# Fitting a nanobody to a site of mixed charge

How does a binder fit a site where aspartates and glutamates lie close to arginines and lysines? A charge placed to attract one group risks repelling another, and burying either costs hydration. This is the problem posed by glycosyltransferase family protein 64 C3 from Arabidopsis thaliana.

The target sequence: DPDPCDATNQREFQKLRSDQITVLINGYSEYRIPLLQTIVASYSSSSIVSSILVLWGNPSTPDQLLDQLYQNLTQYSPGSASISLIQQSSSSLNARFLPRSSVDTRAVLICDDDVEIDQRSLEFAFSVWKSNPDRLVGTFVRSHGFDLQGKEWIYTVHPDKYSIVLTKFMMMKQDYLFEYSCKGGVEMEEMRMIVDQMRNCEDILMNFVAADRLRAGPIMVGAERVRDWGDARNEEVEERVRDVGLSSRRVEHRKRRGNCIREFHRVMGKMPLMYSYGKVVNSVGEQGLCRKAGKLVFCDRD

The starting nanobody: QVQLQESGGGLVQPGGSLRLSCAASGFTFSDYWMSWVRQAPGEGREWVSDISGSGGYTYYADSVKGRFTIARDNVKNTLYLLMDSLKSDDTAVYYCARELYYDTSGEGYFDYWGQGTQVTVSS

This is the structural model for those sequences.
Amino acid sequence: DPDPCDATNQREFQKLRSDQITVLINGYSEYRIPLLQTIVASYSSSSIVSSILVLWGNPSTPDQLLDQLYQNLTQYSPGSASISLIQQSSSSLNARFLPRSSVDTRAVLICDDDVEIDQRSLEFAFSVWKSNPDRLVGTFVRSHGFDLQGKEWIYTVHPDKYSIVLTKFMMMKQDYLFEYSCKGGVEMEEMRMIVDQMRNCEDILMNFVAADRLRAGPIMVGAERVRDWGDARNEEVEERVRDVGLSSRRVEHRKRRGNCIREFHRVMGKMPLMYSYGKVVNSVGEQGLCRKAGKLVFCDRD
Amino acid sequence: QVQLQESGGGLVQPGGSLRLSCAASGFTFSDYWMSWVRQAPGEGREWVSDISGSGGYTYYADSVKGRFTIARDNVKNTLYLLMDSLKSDDTAVYYCARELYYDTSGEGYFDYWGQGTQVTVSS
Repeated sequence: DPDPCDATNQREFQKLRSDQITVLINGYSEYRIPLLQTIVASYSSSSIVSSILVLWGNPSTPDQLLDQLYQNLTQYSPGSASISLIQQSSSSLNARFLPRSSVDTRAVLICDDDVEIDQRSLEFAFSVWKSNPDRLVGTFVRSHGFDLQGKEWIYTVHPDKYSIVLTKFMMMKQDYLFEYSCKGGVEMEEMRMIVDQMRNCEDILMNFVAADRLRAGPIMVGAERVRDWGDARNEEVEERVRDVGLSSRRVEHRKRRGNCIREFHRVMGKMPLMYSYGKVVNSVGEQGLCRKAGKLVFCDRD
Repeated sequence: QVQLQESGGGLVQPGGSLRLSCAASGFTFSDYWMSWVRQAPGEGREWVSDISGSGGYTYYADSVKGRFTIARDNVKNTLYLLMDSLKSDDTAVYYCARELYYDTSGEGYFDYWGQGTQVTVSS
């Protein structure tokens, strides 16, 4: 798309598909290509997935490797979803949120190349999103908080609330791509520049955009099976891809992401992030209901 | 191809100073956060410091804050670590590393490493 912000290229919401999603998945590391191929194959087999766009962000990757990757993606993905490999024209993390004319669904799934959830959980997440189309829906969450000692906003984890969905699995209305990339004037331009300077925090900025627009927090959904870096297949990842023994680095990442929150707050002049409480799970097993012979019945009945 | 080559290590007395350098080639240096990571004998790797592509943001591990200064020269494509008030605990091989920008987990990923330079602080 020569101008992703040309509004004439935006499709009317009513003409977008309501029964399927488009998956946008980032790739960068050659070492993660086997995982990327597995994730694409899995999601491509789901009837709710119309298309998968693999956004390749490493400018140093040889064309021959990209050709092989594309062949593997299409050869090993048995479903009916169309698969595209897009070499991004920019190394900016903001580019993952560019509007694209090939997106013909009301919902998009933003995901990374190191996490997979199972198909039933993917379909459940879509059902939750369809009931809440203006909200960000995801399986991985974090929080903002206010540190009283430092008198500053921080990036953290709370045991009982959250305000930020991570791009590991983030389902959203497709027009948030346009909102993020093309609207908001000078304020959004400055915040996107902060993302570029930090080489981080595009997910946090999308959460700011959504929260500001909706005045509501995101929705966390449970997944039945999750594959990520702790999976046995990831045990053979080379040391330089996985940080061994770098616990102080986690503190730096929290500080850097906290700095993003403070900078976004400064630029916007307000804190739009809102807390959500609770996780939506695919279960009707409730207190007082038991499964007997495959049916849900009251537990106290004879 | 991405290359990182450290230099400037050596033997120094406690309280002394050293400046480490890391020459970078094969990529647009100013686009990337760069880190110093060290490894003492028999220990795991310990992240020391990082710096943004422009040089505008720096972070330090608590163990070195106030004593070490990270810097970069984007014209010469060189990363520096200025080490003052050195202690025996600072004895390690020091590596220069390039940050992988797809890390949302907080684990910190480095996609390219130098060969390392030895710093020895002994009385």

All structures and binding effects here are computed estimates that await experimental confirmation. Numbering is sequential along each chain and follows no antibody scheme.

Initially, binder Trp33 rests against target Met198, Arg199 and Arg256, while binder Asp50 and Glu99 pair with target Arg249 and Arg256. The third binding loop, CDR3, brings tyrosines to target Tyr28 and Leu93. Each mutant is compared with the template, the best design so far.

## Threonine 104 to serine, glycine 106 to aspartate

In CDR3, Thr104 grazes target Asp112, Leu166, Thr167 and Lys168, while Gly106 skims target Arg249, Arg250 and His253. If the binder takes on both substitutions, its predicted engagement is preserved.

Ser104 hydrogen-bonds to target Asp112, and Asp106 forms a salt bridge with target Arg142. These bonds may only repay the cost of displacing water. The template stays.

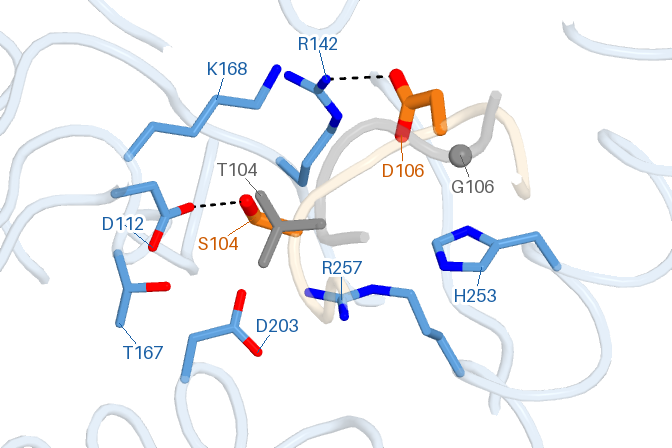
The Ser104 and Asp106 substitutions, old side chains gray and new ones orange, with target Asp112, Arg142 and His253 in blue. The close-ups each come from a single predicted structure, whose polar contacts are dashed; only those that persist from model to model count as bonds in the text.

## Threonine 104 to serine, serine 105 to threonine

Both original residues lightly touch target Lys168. Relative to the template, this pair does not appreciably alter the computed association.

The Ser104 backbone bonds to target His253, and Thr105 leans on target Lys168. Moving a methyl group along the loop probably changes too little, and neither substitution is kept.

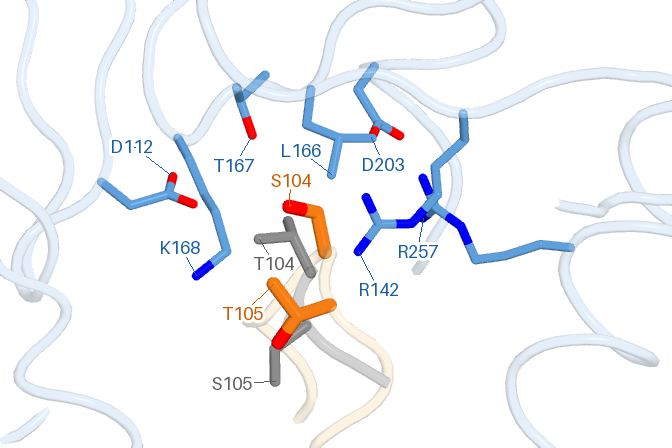
The Ser104 and Thr105 substitutions with target Asp112, Leu166, Thr167 and Lys168.

## Threonine 104 to glutamate

Here it is Thr104 alone, with its faint contacts around target Asp112 and Lys168, that changes. Predicted binding probably worsens.

Glu104 packs against target Leu166 and Lys168 and bonds to Thr167, but it also approaches the target's Asp112, Glu202 and Asp203. Repulsion plausibly outweighs the added contacts, and the template stays.

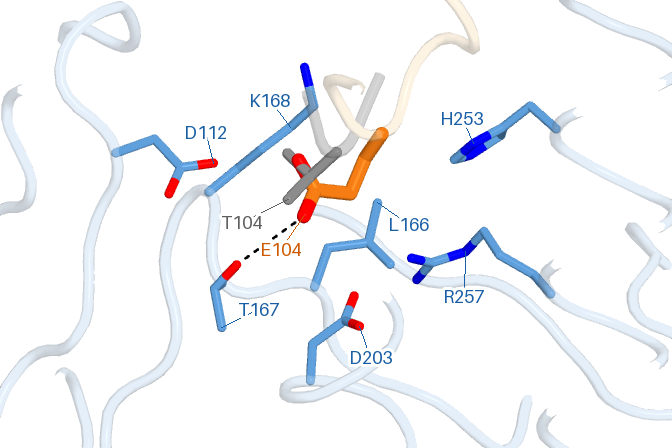
Threonine 104 to glutamate with target Asp112, Thr167, Lys168 and Asp203.

## Aspartate 103 to glycine, threonine 104 to serine, serine 105 to glycine, glycine 106 to serine

Binder Asp103 only brushes target His253, and the other three residues are similarly loose. Rewriting this stretch strengthens modelled binding, and the mutant becomes the template.

The nanobody shifts, with backbone hydrogen bonds from Ser104 to target Asp112 and from Gly105 and Ser106 to target His253. Glycine permits unusual backbone angles, so the loop may settle more easily, although no single substitution can take the credit.

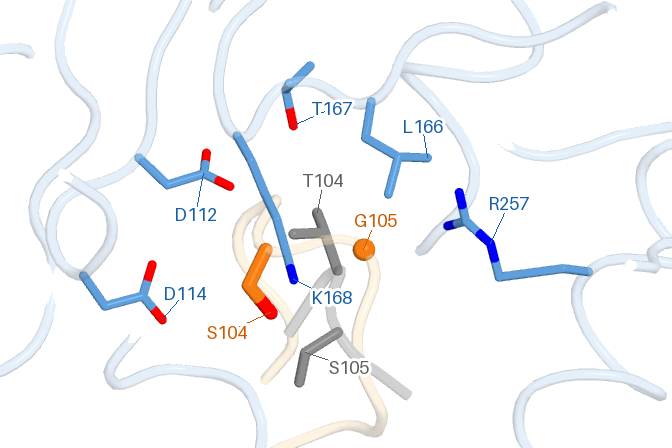
The Ser104 and Gly105 substitutions with target Asp112, Asp114, Leu166 and Lys168.

## Glycine 105 to aspartate

Gly105 holds target His253 through its backbone. If you put aspartate here, predicted binding stays put.

In a shifted pose, Asp105 retains that bond, meets target Leu166 and pairs with target Arg142. Dehydrating the carboxylate may cancel the benefit. The template keeps glycine.

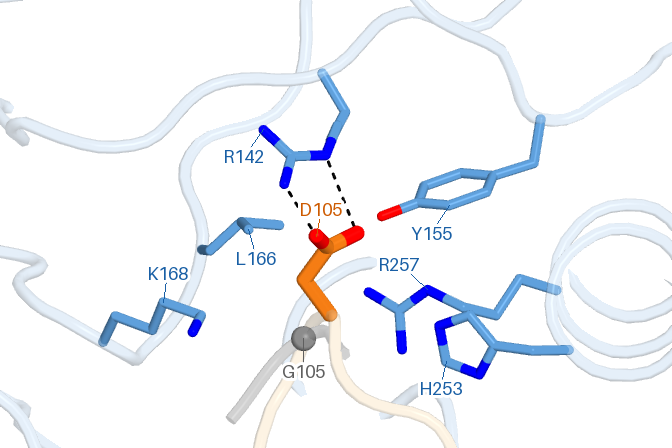
Glycine 105 to aspartate with target Arg142, Leu166 and His253.

## Serine 104 to glycine, glycine 105 to aspartate

The backbone at these positions bonds to target Asp112 and His253, respectively. If the binder takes on this pair, its engagement is expected to be preserved.

The pose moves, and Gly104 makes only glancing contacts. Asp105 now pairs with target Arg32 but lies near target Asp114, so attraction and repulsion may balance. The template is unchanged.

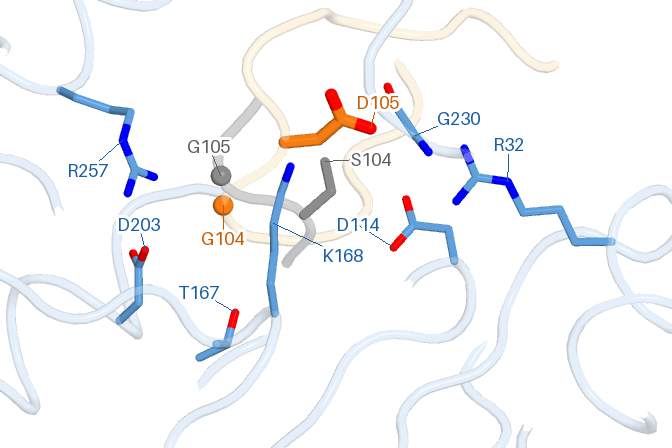
The Gly104 and Asp105 substitutions with target Arg32, Asp114 and Lys168.

## Tyrosine 102 to tryptophan, glycine 105 to aspartate, serine 106 to lysine

Binder Tyr102 lies against target Tyr28 and hydrogen-bonds to target Arg32, while the Gly105 and Ser106 backbones hold target His253. Relative to the template, these substitutions weaken the predicted association and are dropped.

Trp102 covers the target's Asn26, Gly27, Tyr28 and Leu93. Asp105 pairs with target Arg142, and Lys106 with target Asp112 and Asp114. The bulky indole, or packing lost by binder Tyr101 and Phe110, could be responsible, but the contacts give no clear explanation.

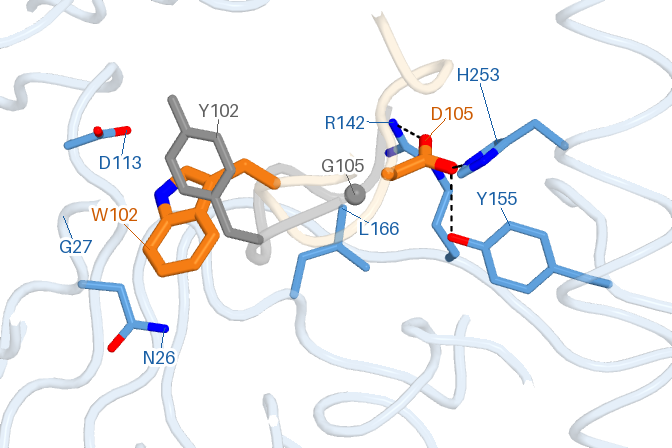
The Trp102 and Asp105 substitutions with target Asn26, Asp113, Arg142 and Tyr155.

## Serine 104 to glycine, tyrosine 109 to tryptophan

Here it is Ser104, backbone-bonded to target Asp112, and Tyr109, scarcely reaching target Arg249, that change. Computed binding improves slightly, and both substitutions enter the template.

The Gly104 backbone bonds to target Asp112 and Thr167. Trp109, later in CDR3, nestles against target Arg32, Asp243 and Val244 and hydrogen-bonds to that aspartate. Its larger ring may fill unused space, though its effect is not isolated.

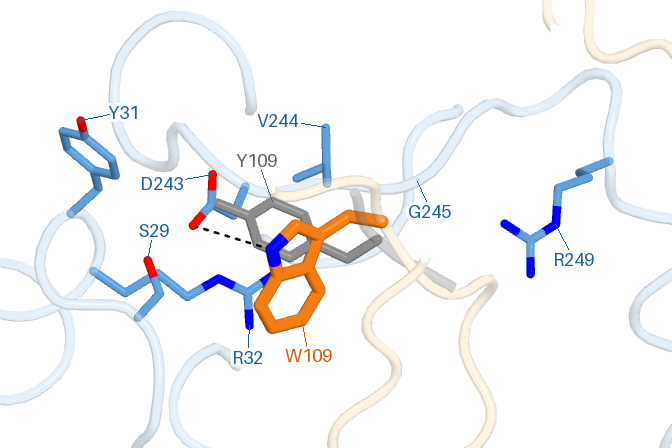
Tyrosine 109 to tryptophan with target Arg32, Asp243, Val244 and Arg249.

## Tyrosine 59 to phenylalanine, tyrosine 102 to glutamate, glycine 105 to aspartate, tyrosine 112 to histidine

Tyr59, in CDR2, lies along a target helix and bonds to its Asn259. Tyr102 now covers the patch around target Tyr28 and Leu93, Gly105 holds target His253, and binder Tyr112 has no lasting contact. Replacing all four leaves predicted binding essentially unchanged.

As the binder repositions, Glu102 pairs with target Arg32, and Asp105 with target Arg142 and Arg257. Phe59 loses the hydrogen bond, and His112 stays unengaged. Salt bridges seem to substitute for lost packing, and the template stands.

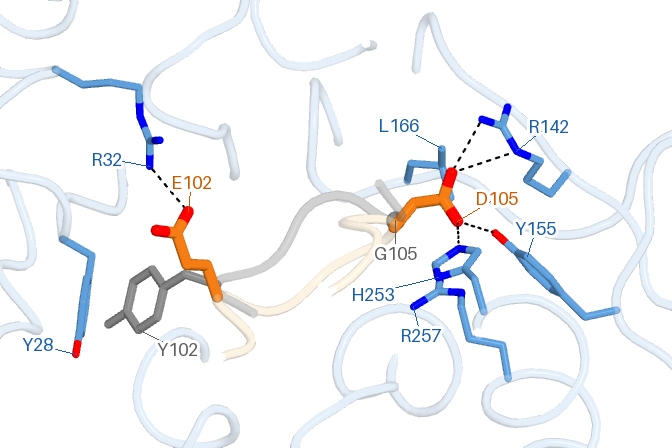
The Glu102 and Asp105 substitutions with target Tyr28, Arg32, Arg142 and Arg257.

## Tyrosine 101 to phenylalanine, tyrosine 102 to glutamate, glycine 105 to aspartate

Binder Tyr101 touches target Leu93 and Asn200 and bonds to target Arg257; Tyr102 and Gly105 sit as before. If you make these substitutions, modelled binding stays level.

Phe101 settles against target Ser91, Ser92, Leu93 and Arg199, while Glu102 and Asp105 find the same arginines again. This looks like another even exchange, and it is not carried forward.

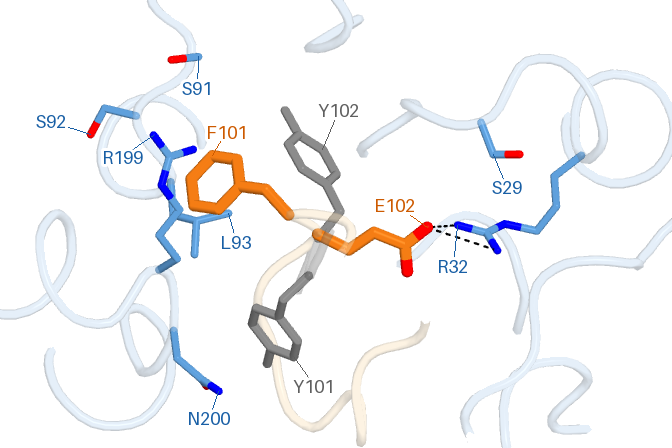
The Phe101 and Glu102 substitutions with target Arg32, Leu93, Arg199 and Asn200.

## Arginine 45 to leucine, tyrosine 59 to phenylalanine

Framework Arg45 grazes target Leu246 and Ser248, while Tyr59 bonds to target Asn259. If the binder takes on this pair, its predicted engagement is impaired, so the template stays.

The pose shifts, Leu45 meets target Val244, and Phe59 keeps helix packing without the hydrogen bond. Phe59 also appears in an earlier neutral mutant, which casts suspicion on Leu45 without proving it responsible.

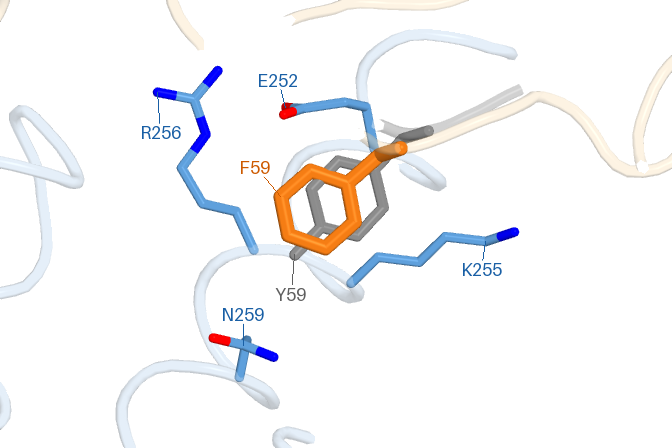
Tyrosine 59 to phenylalanine with target Glu252, Lys255, Arg256 and Asn259.

## Tyrosine 101 to phenylalanine, tyrosine 102 to glutamate, glycine 105 to aspartate, serine 106 to lysine

Both tyrosines touch target Leu93, Gly105 bonds to target His253, and Ser106 to target Lys168. Relative to the template, this set does not noticeably alter the computed association and is not kept.

The new acids again pair with arginines, and Lys106 bridges target Asp113 and Asp114. Yet Lys106 nears target Arg32 and Glu102 nears target Asp113, so like charges may offset the gains. Phe101 rests on target Arg199 and Arg256.

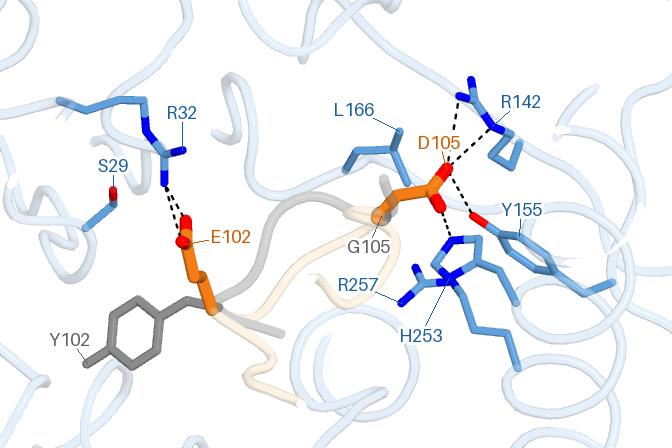
The Glu102 and Asp105 substitutions with target Arg32, Arg142, Tyr155 and Arg257.

## Tyrosine 59 to phenylalanine, tyrosine 102 to glutamate, glycine 105 to aspartate, serine 106 to lysine, tyrosine 112 to histidine

Here it is the residues touching target Asn259, Tyr28, His253 and Lys168, respectively, that change, along with the binder's unengaged Tyr112. Predicted binding improves slightly, giving a new template.

In an adjusted pose, Glu102 pairs with target Arg32, Asp105 with target Arg142 and Arg257, and Lys106 with target Asp112, Asp113 and Asp114. Phe59 reaches target Met198, while His112 remains free. The same set without Lys106 is neutral, suggesting that lysine helps in this context by matching the acidic cluster.

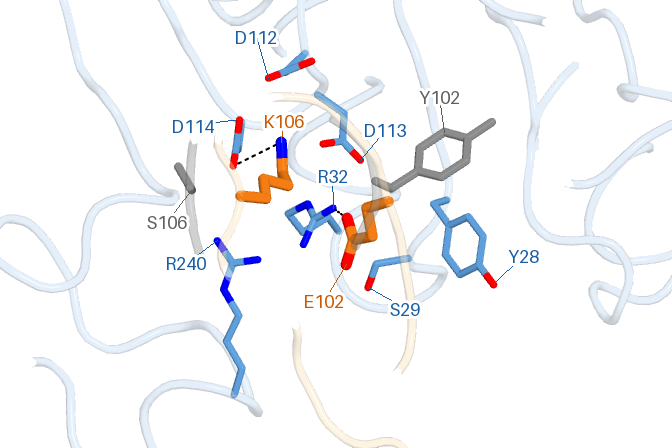
The Glu102 and Lys106 substitutions with target Arg32, Asp112, Asp113 and Asp114.

## Glutamate 99 to aspartate, glutamate 102 to tyrosine, tryptophan 109 to tyrosine

In CDR3, Glu99 pairs with target Arg256, Glu102 pairs with target Arg32, and Trp109 now leans on target Arg240. Changing them together weakens modelled binding, and the template stays.

Asp99 retains its salt bridge, but Tyr102 only packs against target Tyr28 and Ser29, and Tyr109 hardly reaches target Arg249. Losing the charge pair and the tryptophan packing is a plausible cause, though shortening residue 99 may contribute.

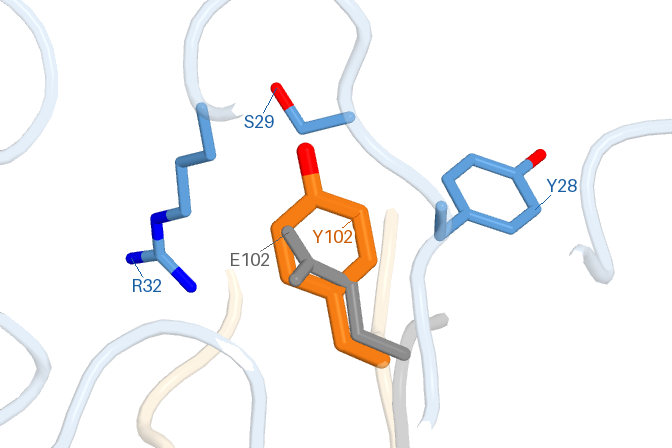
Glutamate 102 to tyrosine with target Tyr28, Ser29 and Arg32.

## What this target wants from a binder

The best design carries Phe59, Glu102, Gly103, Gly104, Asp105, Lys106, Trp109 and His112. It is predicted to bind far better than the starting nanobody, with a confidently modelled interface.

Its sequence: QVQLQESGGGLVQPGGSLRLSCAASGFTFSDYWMSWVRQAPGEGREWVSDISGSGGYTFYADSVKGRFTIARDNVKNTLYLLMDSLKSDDTAVYYCARELYEGGDKEGWFDHWGQGTQVTVSS

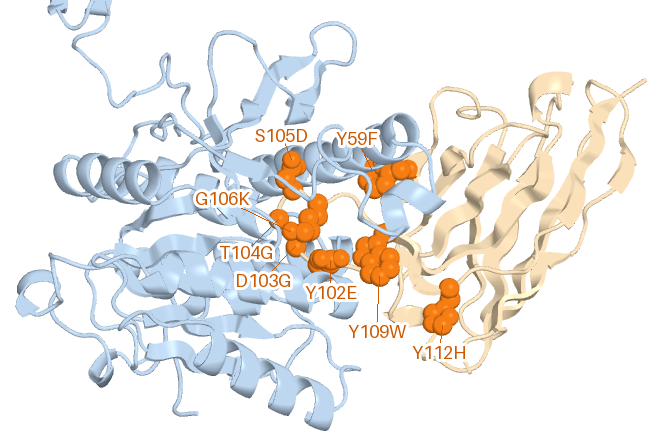
The final complex, with the target pale blue, the binder pale orange and side chains that differ from the start as orange spheres.

The predictions favor retaining binder Trp33, Trp47, Tyr57 and an aromatic ring at 59 against the target's helices, with Asp50 and Glu99 paired to target Arg256. In CDR3, they favor glycines at 103 and 104, tyrosine at 101 and tryptophan at 109. Charges fare best as a set: glutamate at 102 for target Arg32, aspartate at 105 for target Arg142 and Arg257, and lysine at 106 for the target's aspartate cluster.

Glutamate at binder position 104 is probably best avoided. Leu45, Asp99 and Trp102 also deserve caution, though each appears only alongside other substitutions. Added salt bridges often leave predicted binding unchanged here, so weigh each against its charged neighbors and the packing it displaces.